# A nanobody on the acidic, proline-bearing face of a DUF2795 domain

## The loop proline and the starting nanobody

The most distinctive residue of this site is a proline, held out on a short loop between helices and flanked by acidic side chains. It belongs to a DUF2795 domain-containing protein from *Streptomyces*, and the binder studied against it was a nanobody. Both the structures and the outcomes below are computer predictions scored at the binding interface; nothing was measured.

Target sequence: MYLPVGPVRRADRQDHQDSEETAMASISPIDLQKALKGAEYPASRDDLVTLARDNGADDTLVEKLADAPTDEFDGPNDVQKAVFGNE

Starting nanobody sequence: QVQLVETGGGLVQAGGSLRLSCVASGGTSSISAMGWFRQAPGKERDFVAGISIKSGFTYYQDSVKGRFTISRDNAKNTVYLQMNSLKPEDTAVYYCKAQVRIPGSRYDSVPVWGRGTLVTVSS

Predicted structure:
């Protein structure tokens, strides 16, 4: 089956949170930043899943990346929304 | 095996609305995301909108933001695409896609596609 390359355009950037874990019981934006160290955008979902696993990310974070409905991310804002949005 | 059936396509005048439906059956507990892609004649199949099943995260192609809304029926394995303010450039075959997790894998998936439904926007 041919998978189309997603036409996903640039998304807003939201990596500038200063807070750490105290507001949450689980994963923080800093955890995501560490998980995606070395990412280059646009990036495929599968490549980001592999990268996050290689960087030692928590399994819950990796699952949220793997559950994204697009095959490709234009930037870190879209990735942050896939992990933290609608929680 | 997961199967997808699309309905709701048709002919509509510019500025009009359509609602597409995609019903998933078989093995549906393995579906991690669902979405819509479209293919106009002579063009590649492009992502339109999608939803992550567990989180409810929705994502849209920029050209449809504010006009299209993807939603999911909580009681059924059905996703909808509400298409408002339709334009002639929205004319395409619309395909439903399900991202199906491979048994025994936490992260790996395969796509399942519907047969598509034609949307024609005139004028």
């Amino acid at each position: 089956m041919y998978l189309p390359v997603g036409p996903v355009r640039r998304a807003d950037r939201q990596d500038h949170q200063d807070s750490e874990e105290t507001a949450m019981a689980s994963i923080s934006p800093i955890d995501l930043q560490k998980a995606l160290k070395g990412a280059e955008y646009p990036a495929s979902r599968d490549d980001l899943v592999t990268l996050a696993r290689d960087n030692g990310a928590d399994d819950t974070l990796v699952e949220k990346l793997a559950d994204a409905p697009t095959d490709e991310f234009d930037g870190p804002n879209d990735v942050q929304k896939a992990v933290f949005g609608n929680e | 095996q997961v199967q997808l059936v699309e309905t709701g396509g048709g002919l509509v005048q510019a500025g009009g609305s359509l609602r597409l439906s995609c019903v998933a059956s078989g093995g549906t507990s393995s579906i991690s995301a669902m979405g819509w892609f479209r293919q106009a004649p002579g063009k590649e199949r492009d992502f339109v909108a999608g939803i992550s099943i567990k989180s409810g995260f929705t994502y849209y192609q920029d050209s449809v933001k504010g006009r299209f809304t993807i939603s999911r029926d909580n009681a059924k394995n059905t996703v909808y695409l509400q298409m408002n303010s339709l334009k002639p450039e929205d004319t395409a075959v619309y395909y439903c896609k399900a991202q199906v997790r491979i048994p025994g894998s936490r992260y790996d998936s395969v796509p399942v596609w519907g047969r598509g439904t034609l949307v024609t926007v005139s004028s």

Residues are numbered sequentially along each chain shown, not by an antibody scheme. The proline is P69 of the target, in the loop A68 to D71. On one side lies a helical face with D59, E63 and D67, interrupted by the basic R45 and R53 and the greasy V49 and V62. On the other lies the C-terminal stretch from K81 to E87.

In the starting model, the binder's A33 (CDR1) and F57 (CDR2) rested on P69. Its basic residues faced the target's acids: K54 paired with E63, K97 with D71, R101 with D67, and R106 with D59 and E63. Y107, in CDR3, lay among R53, V62, E63 and A66. Each step below edited the best design so far, called the parent.

## CDR2 over the P69 loop

Step 1 made the edit Y59V, in CDR2. It was predicted to improve binding, and V59 was carried forward. In the parent, the binder's Y59 had lain against the target's T70 and D78, with a hydrogen bond to D78. V59 gave up that bond and settled on P69 and T70 instead. A small, greasy side chain probably suits the proline surface better than a bulky phenol does.

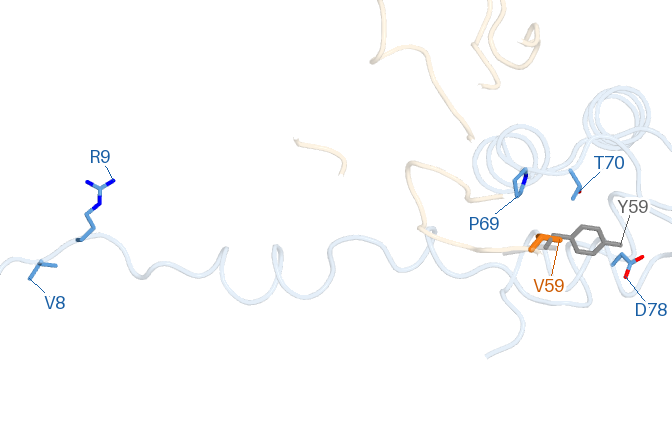
Close-up of Y59V, with target residues V8, R9, P69, T70 and D78. Dashes in these pictures mark polar contacts in a single prediction; some don't hold up in repeat predictions, and the text doesn't count them.

Step 2 combined A33V, in CDR1, with F57N, in CDR2. The pair was predicted to impair binding severely, so the parent stood. A33 had touched P69, while F57 had covered P69, K81, A82 and G85. The model gave no trustworthy placement for either new residue, so their contacts cannot be read. Polar asparagine is a poor substitute for a large aromatic ring on a greasy patch, which may be part of the explanation, but the two edits were not separated.

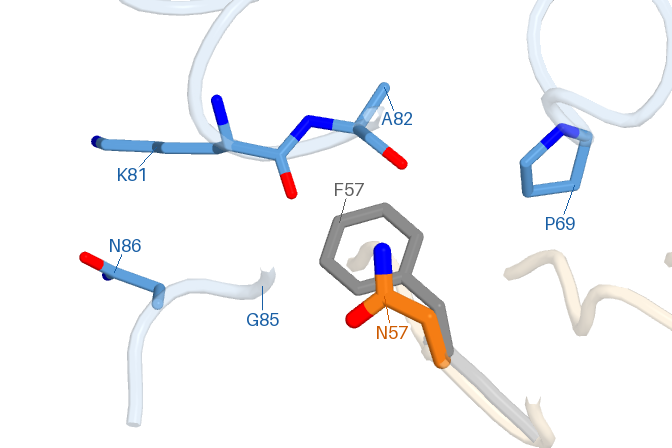
Close-up of F57N, laid onto the parent's pose, with target residues P69, K81, A82, G85 and N86.

## The edge from D67 to D71

Step 3 made the edit S32T, in CDR1. The modelled interaction became weaker, and S32 was kept. The parent's serine sat against the target's D67; threonine scarcely reached it. Nearby, the binder's S52 also lost its hydrogen bond to the backbone of D67, although R106 gained a salt bridge with E63. Threonine's extra bulk may have disturbed a close fit beside D67.

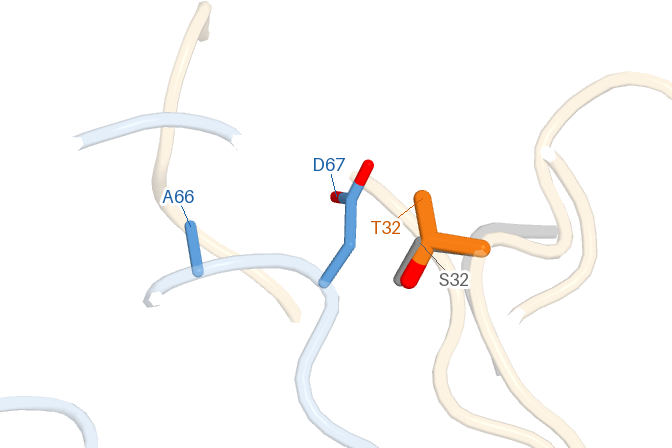
Close-up of S32T, with target residues A66 and D67.

Step 4 paired S52T with V59Q, both in CDR2. Together they were predicted to destabilize the complex strongly, and neither was retained. S52 had bonded to the backbone of D67, and V59 had lain on P69 and T70. The new side chains could not be placed with confidence. Glutamine would bring a longer, polar group to the proline surface, a plausible handicap, but the share owed to S52T remains unknown.

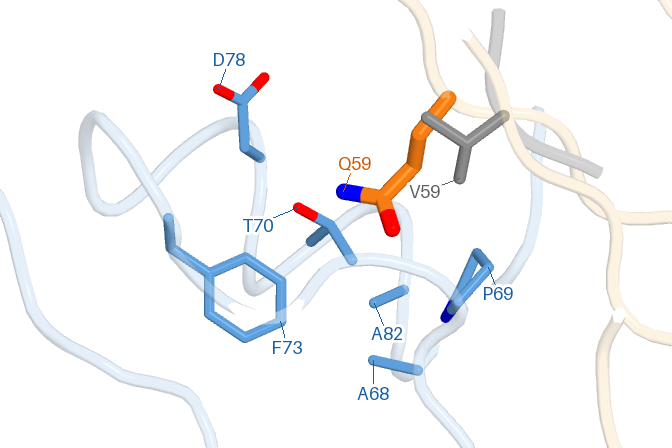
Close-up of V59Q, with target residues A68, P69, T70, F73, D78 and A82.

Step 5 joined T58H, in CDR2, to K97Y, in CDR3. Binding was predicted to suffer badly, and the parent was unchanged. T58 had made no steady contact with the target, whereas K97 had formed a salt bridge with D71. Neither replacement had a reliable modelled position. Tyrosine carries no positive charge to answer D71, so losing that pairing probably mattered, though T58H may have contributed.

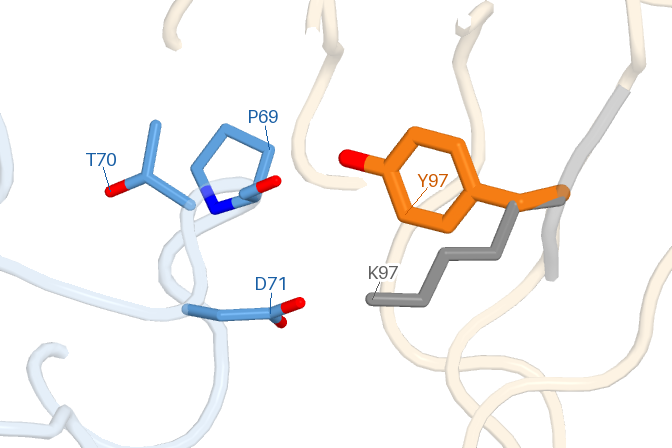
Close-up of K97Y, laid onto the parent's pose, with target residues P69, T70 and D71.

## The C-terminal stretch

Step 6 made the edit F57Q, in CDR2. This single edit was predicted to impair binding severely, and F57 stayed. The phenylalanine had spread over P69, K81, A82 and G85. Glutamine moved to F84 and formed a hydrogen bond to the backbone of G85, while the binder's V59 picked up contact with A82. These gains evidently did not compensate. The likely reason is that a polar side chain replaced a hydrophobic one on a largely greasy surface.

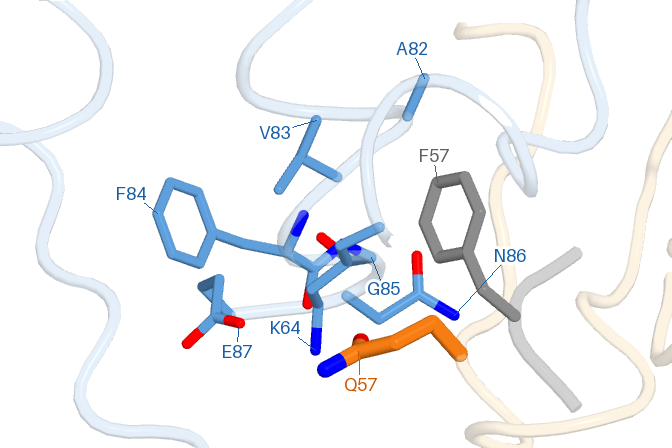
Close-up of F57Q, with target residues K64, A82, V83, F84, G85, N86 and E87.

## The helical face from V49 to E63

Step 7 paired K54P, in CDR2, with Y107R, in CDR3. The complex was predicted to be greatly destabilized, and both parent residues remained. K54 had held a salt bridge with E63. Y107 had packed among V49, R53, V62, E63 and A66, and hydrogen-bonded to D59. No dependable contacts could be read for P54 or R107. Uncharged proline cannot replace lysine's salt bridge, which may explain some of the loss; the effect of Y107R was not isolated.

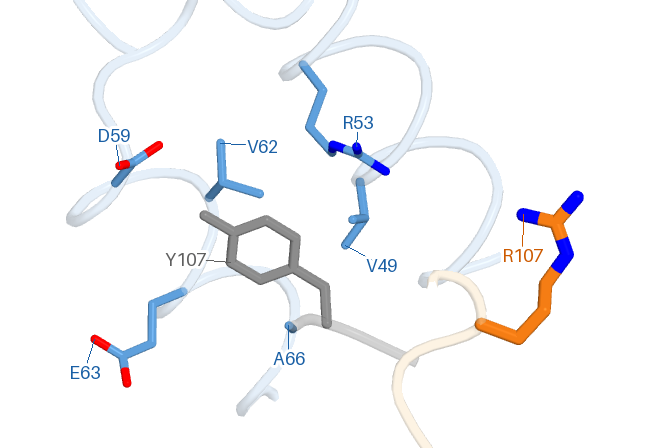
Close-up of Y107R, laid onto the parent's pose, with target residues V49, R53, D59, V62, E63 and A66.

Step 8 combined Q99N with Y107F, both in CDR3. The modelled interaction grew stronger, and the two edits entered the parent together. Q99 had packed on R45 and hydrogen-bonded to it and to the backbone of A66; N99 made only slight contact with R45, A68 and D71. F107 lost the tyrosine's hydrogen bond to D59 but kept its ring against V49, R53, V62 and E63, and now D59. The retained aromatic packing may have outweighed the lost bonds, but the credit cannot be divided between the edits.

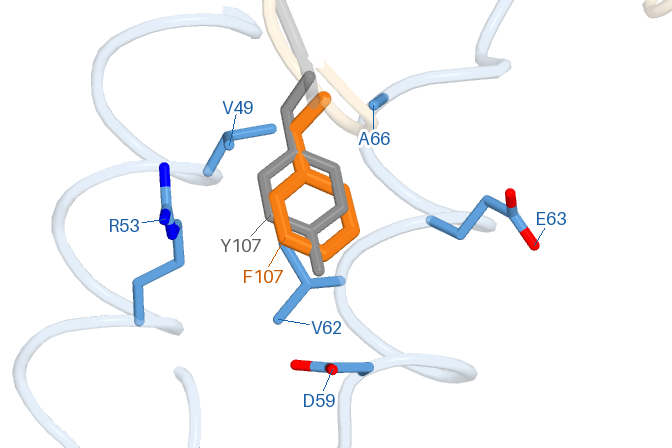
Close-up of Y107F, with target residues V49, R53, D59, V62, E63 and A66.

Step 9 tried S32T again, now in the new parent. Once more it was predicted to impair binding, and serine was kept. This time T32 did stay against D67, as S32 had. The losses appeared elsewhere: the binder's K54 no longer formed its salt bridge with E63, and F107 no longer touched V49. As before, the added bulk may have shifted neighbouring parts of the binder, although the contacts do not prove it.

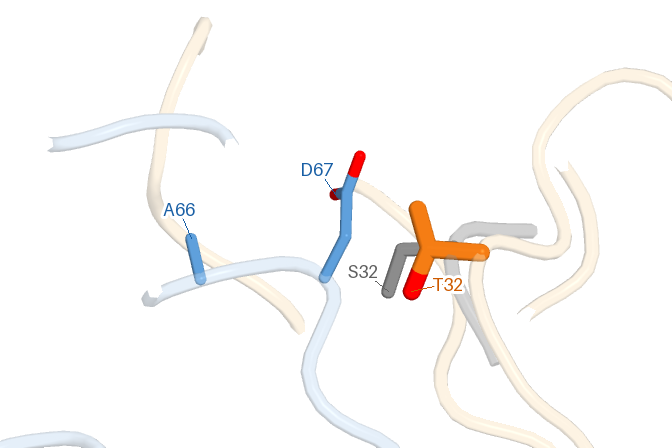
Close-up of S32T in the new parent, with target residues A66 and D67.

Step 10 made the edit N99F, in CDR3. It was predicted to destabilize the complex strongly, and N99 remained. The asparagine had been only lightly engaged with R45, A68 and D71. The phenylalanine had no credible modelled placement, so its contacts are unknown. A large, nonpolar ring may fit poorly where a small, polar side chain sat between charged residues.

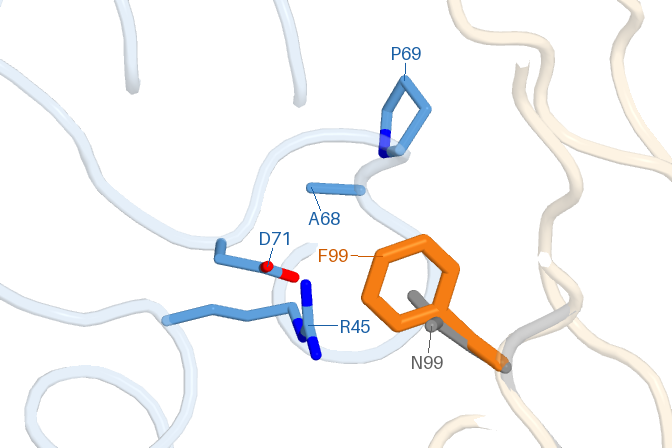
Close-up of N99F, laid onto the parent's pose, with target residues R45, A68, P69 and D71.

Step 11 put K54H, in CDR2, together with R106Y, in CDR3. A large loss of binding was predicted, and the parent held. K54 had paired with E63, while R106 had packed on D59 and formed salt bridges with both D59 and E63. The model was unsure where H54 and Y106 belonged. Replacing arginine with neutral tyrosine removes a positive charge facing two acids, a likely but unisolated cause.

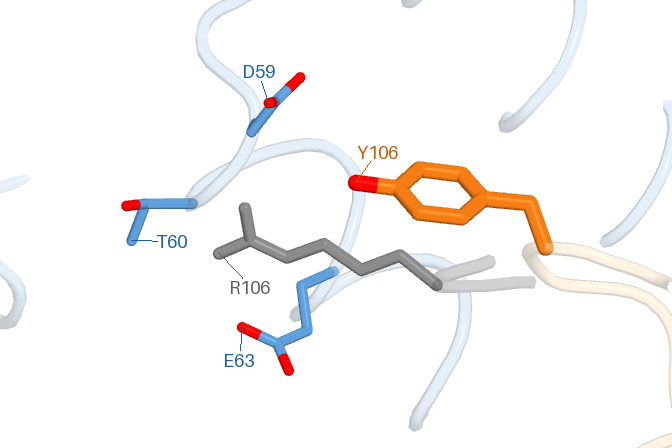
Close-up of R106Y, with target residues D59, T60 and E63.

Step 12 changed two CDR3 residues, N99I and F107I. The pair was predicted to weaken the interaction severely, and neither was carried forward. N99 had made faint contact with R45, A68 and D71; F107 had packed on V49, R53, D59, V62 and E63. Neither isoleucine was confidently positioned. Isoleucine is hydrophobic but lacks an aromatic ring, so greasiness alone may not suffice at position 107. The change at 99 could also have done harm.

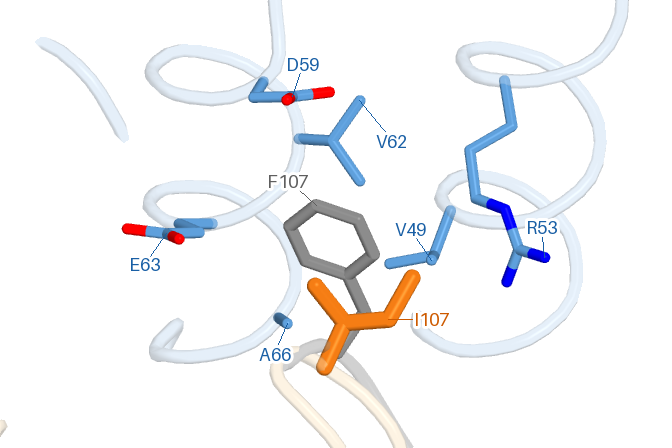
Close-up of F107I, with target residues V49, R53, D59, V62, E63 and A66.

Step 13 made the edit K54Q, in CDR2. Binding was predicted to become worse, and lysine was retained. K54 had formed a salt bridge with E63; Q54 instead made only a glancing contact with D67. Glutamine is polar but uncharged, so the loss of charge pairing is the simplest inference.

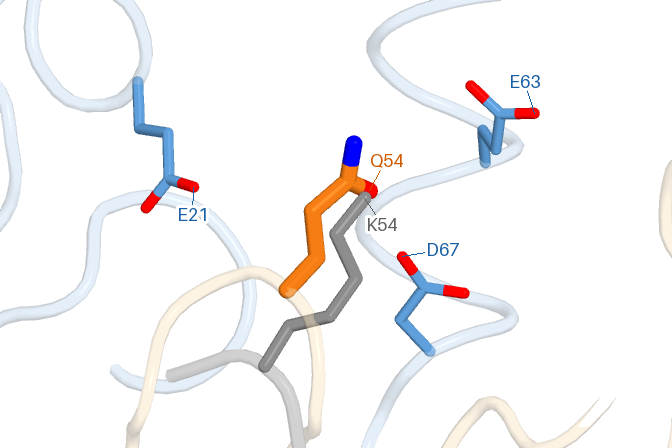
Close-up of K54Q, with target residues E21, E63 and D67.

Step 14 joined F57R, in CDR2, to K97Y, in CDR3. The complex was predicted to be strongly destabilized, leaving the parent in place. F57 had covered P69, K81, A82 and G85, and K97 had paired with D71. The replacements lacked a reliable pose. Arginine would bring positive charge towards K81, a possible source of repulsion, but the removal of K97 confounds the result.

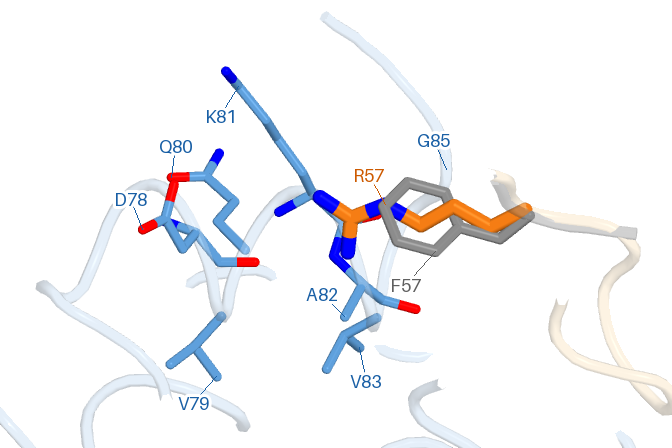
Close-up of F57R, laid onto the parent's pose, with target residues D78, V79, Q80, K81, A82, V83 and G85.

Step 15 paired S32N, in CDR1, with F107N, in CDR3. It was predicted to impair binding severely, and the parent persisted. S32 had rested on D67, and F107 had lain across V49, R53, D59, V62 and E63. Contacts for both asparagines were too uncertain to interpret. At 107, a small polar group would forfeit the ring's hydrophobic packing, a probable contributor alongside any effect of S32N.

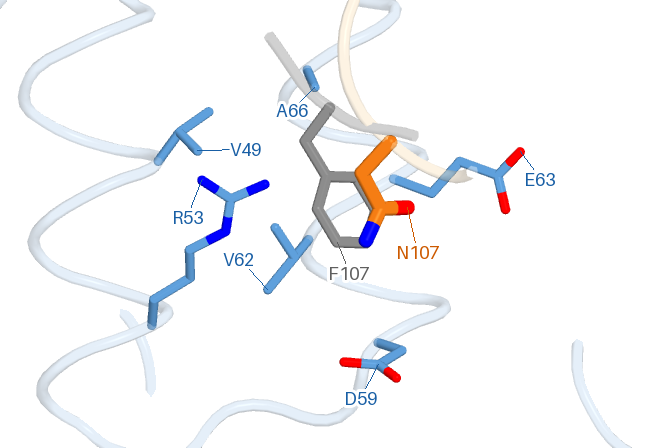
Close-up of F107N, with target residues V49, R53, D59, V62, E63 and A66.

## CDR2 between K81 and F84

Step 16 combined F57V with V59T, both in CDR2. The pair was predicted to improve binding, and both edits joined the parent. F57 had covered P69, K81, A82 and G85; V57 packed on F84. V59 had lain on P69 and T70; T59 packed on K81 and A82 and hydrogen-bonded to the backbone of K81. Elsewhere in the binder, F37 gained contact with D71, F47 with P69 and S52 with D67, while S32 left D67. The two smaller side chains seem to have shared the surface well, but only as a pair.

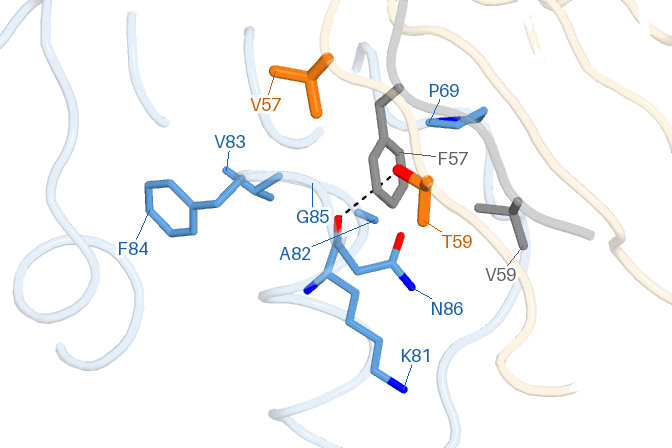
Close-up of F57V and V59T, with target residues P69, K81, A82, V83, F84, G85 and N86.

Step 17 paired K54H with V57A, again in CDR2. Predicted binding was essentially unchanged, and the parent was kept. H54 exchanged the lysine's salt bridge with E63 for a hydrogen bond to D67. A57 only brushed V83, F84 and G85, where V57 had packed on F84. The new bond may have offset the weaker contacts, though the pair hides any opposing effects.

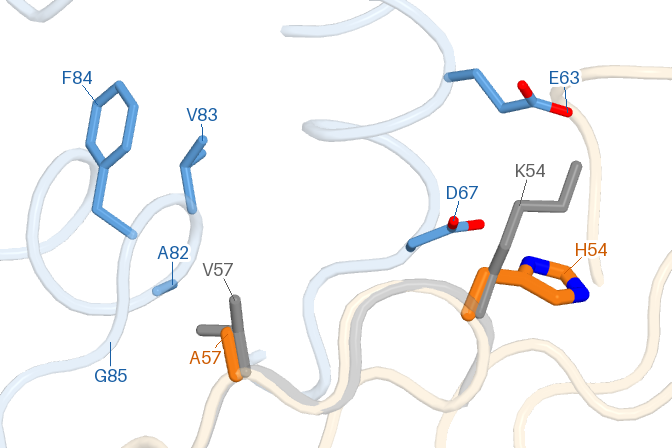
Close-up of V57A and K54H, with target residues E63, D67, A82, V83, F84 and G85.

The best design overall was therefore the parent from step 16, carrying F57V, Y59T, Q99N and Y107F relative to the start. It was predicted to bind far better than the starting nanobody.

Final nanobody sequence: QVQLVETGGGLVQAGGSLRLSCVASGGTSSISAMGWFRQAPGKERDFVAGISIKSGVTTYQDSVKGRFTISRDNAKNTVYLQMNSLKPEDTAVYYCKANVRIPGSRFDSVPVWGRGTLVTVSS

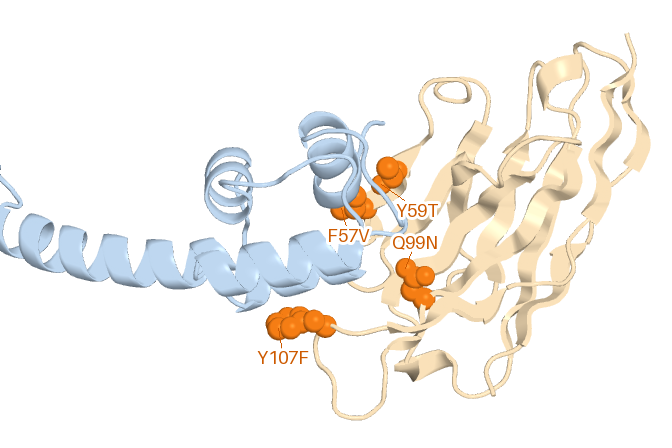
The whole final complex, with the target in pale blue, the binder in pale orange and the side chains that differ from the start as orange spheres.

## What this target wants from a binder

The predictions favor positive charge opposite the acidic face. In the final model, K54 pairs with E63, K97 with D71, R101 with D67, and R106 with D59 and E63. The evidence is most direct at 54, where glutamine alone was worse; histidine was tolerated alongside V57A but not alongside R106Y. K97Y and R106Y appeared only in poor pairs, and R101 was never edited.

Position 107 favors an aromatic side chain against V49, R53 and V62. Phenylalanine served well alongside Q99N, whereas arginine, isoleucine and asparagine all came in pairs that fared far worse. At 99, small, polar asparagine is favored; phenylalanine alone was strongly unfavorable, and isoleucine failed in company.

In CDR2, position 57 calls for a hydrophobic side chain near F84, and polar glutamine alone was a severe loss. Position 59 favors a compact residue: valine improved on tyrosine, and threonine worked with V57 by engaging K81 and A82. At 32, serine is preferred to threonine, which was worse in both parents. Changes at 33, 52 and 58 were tested only in pairs, so keeping A33, S52 and T58 is the cautious choice, not a proven requirement.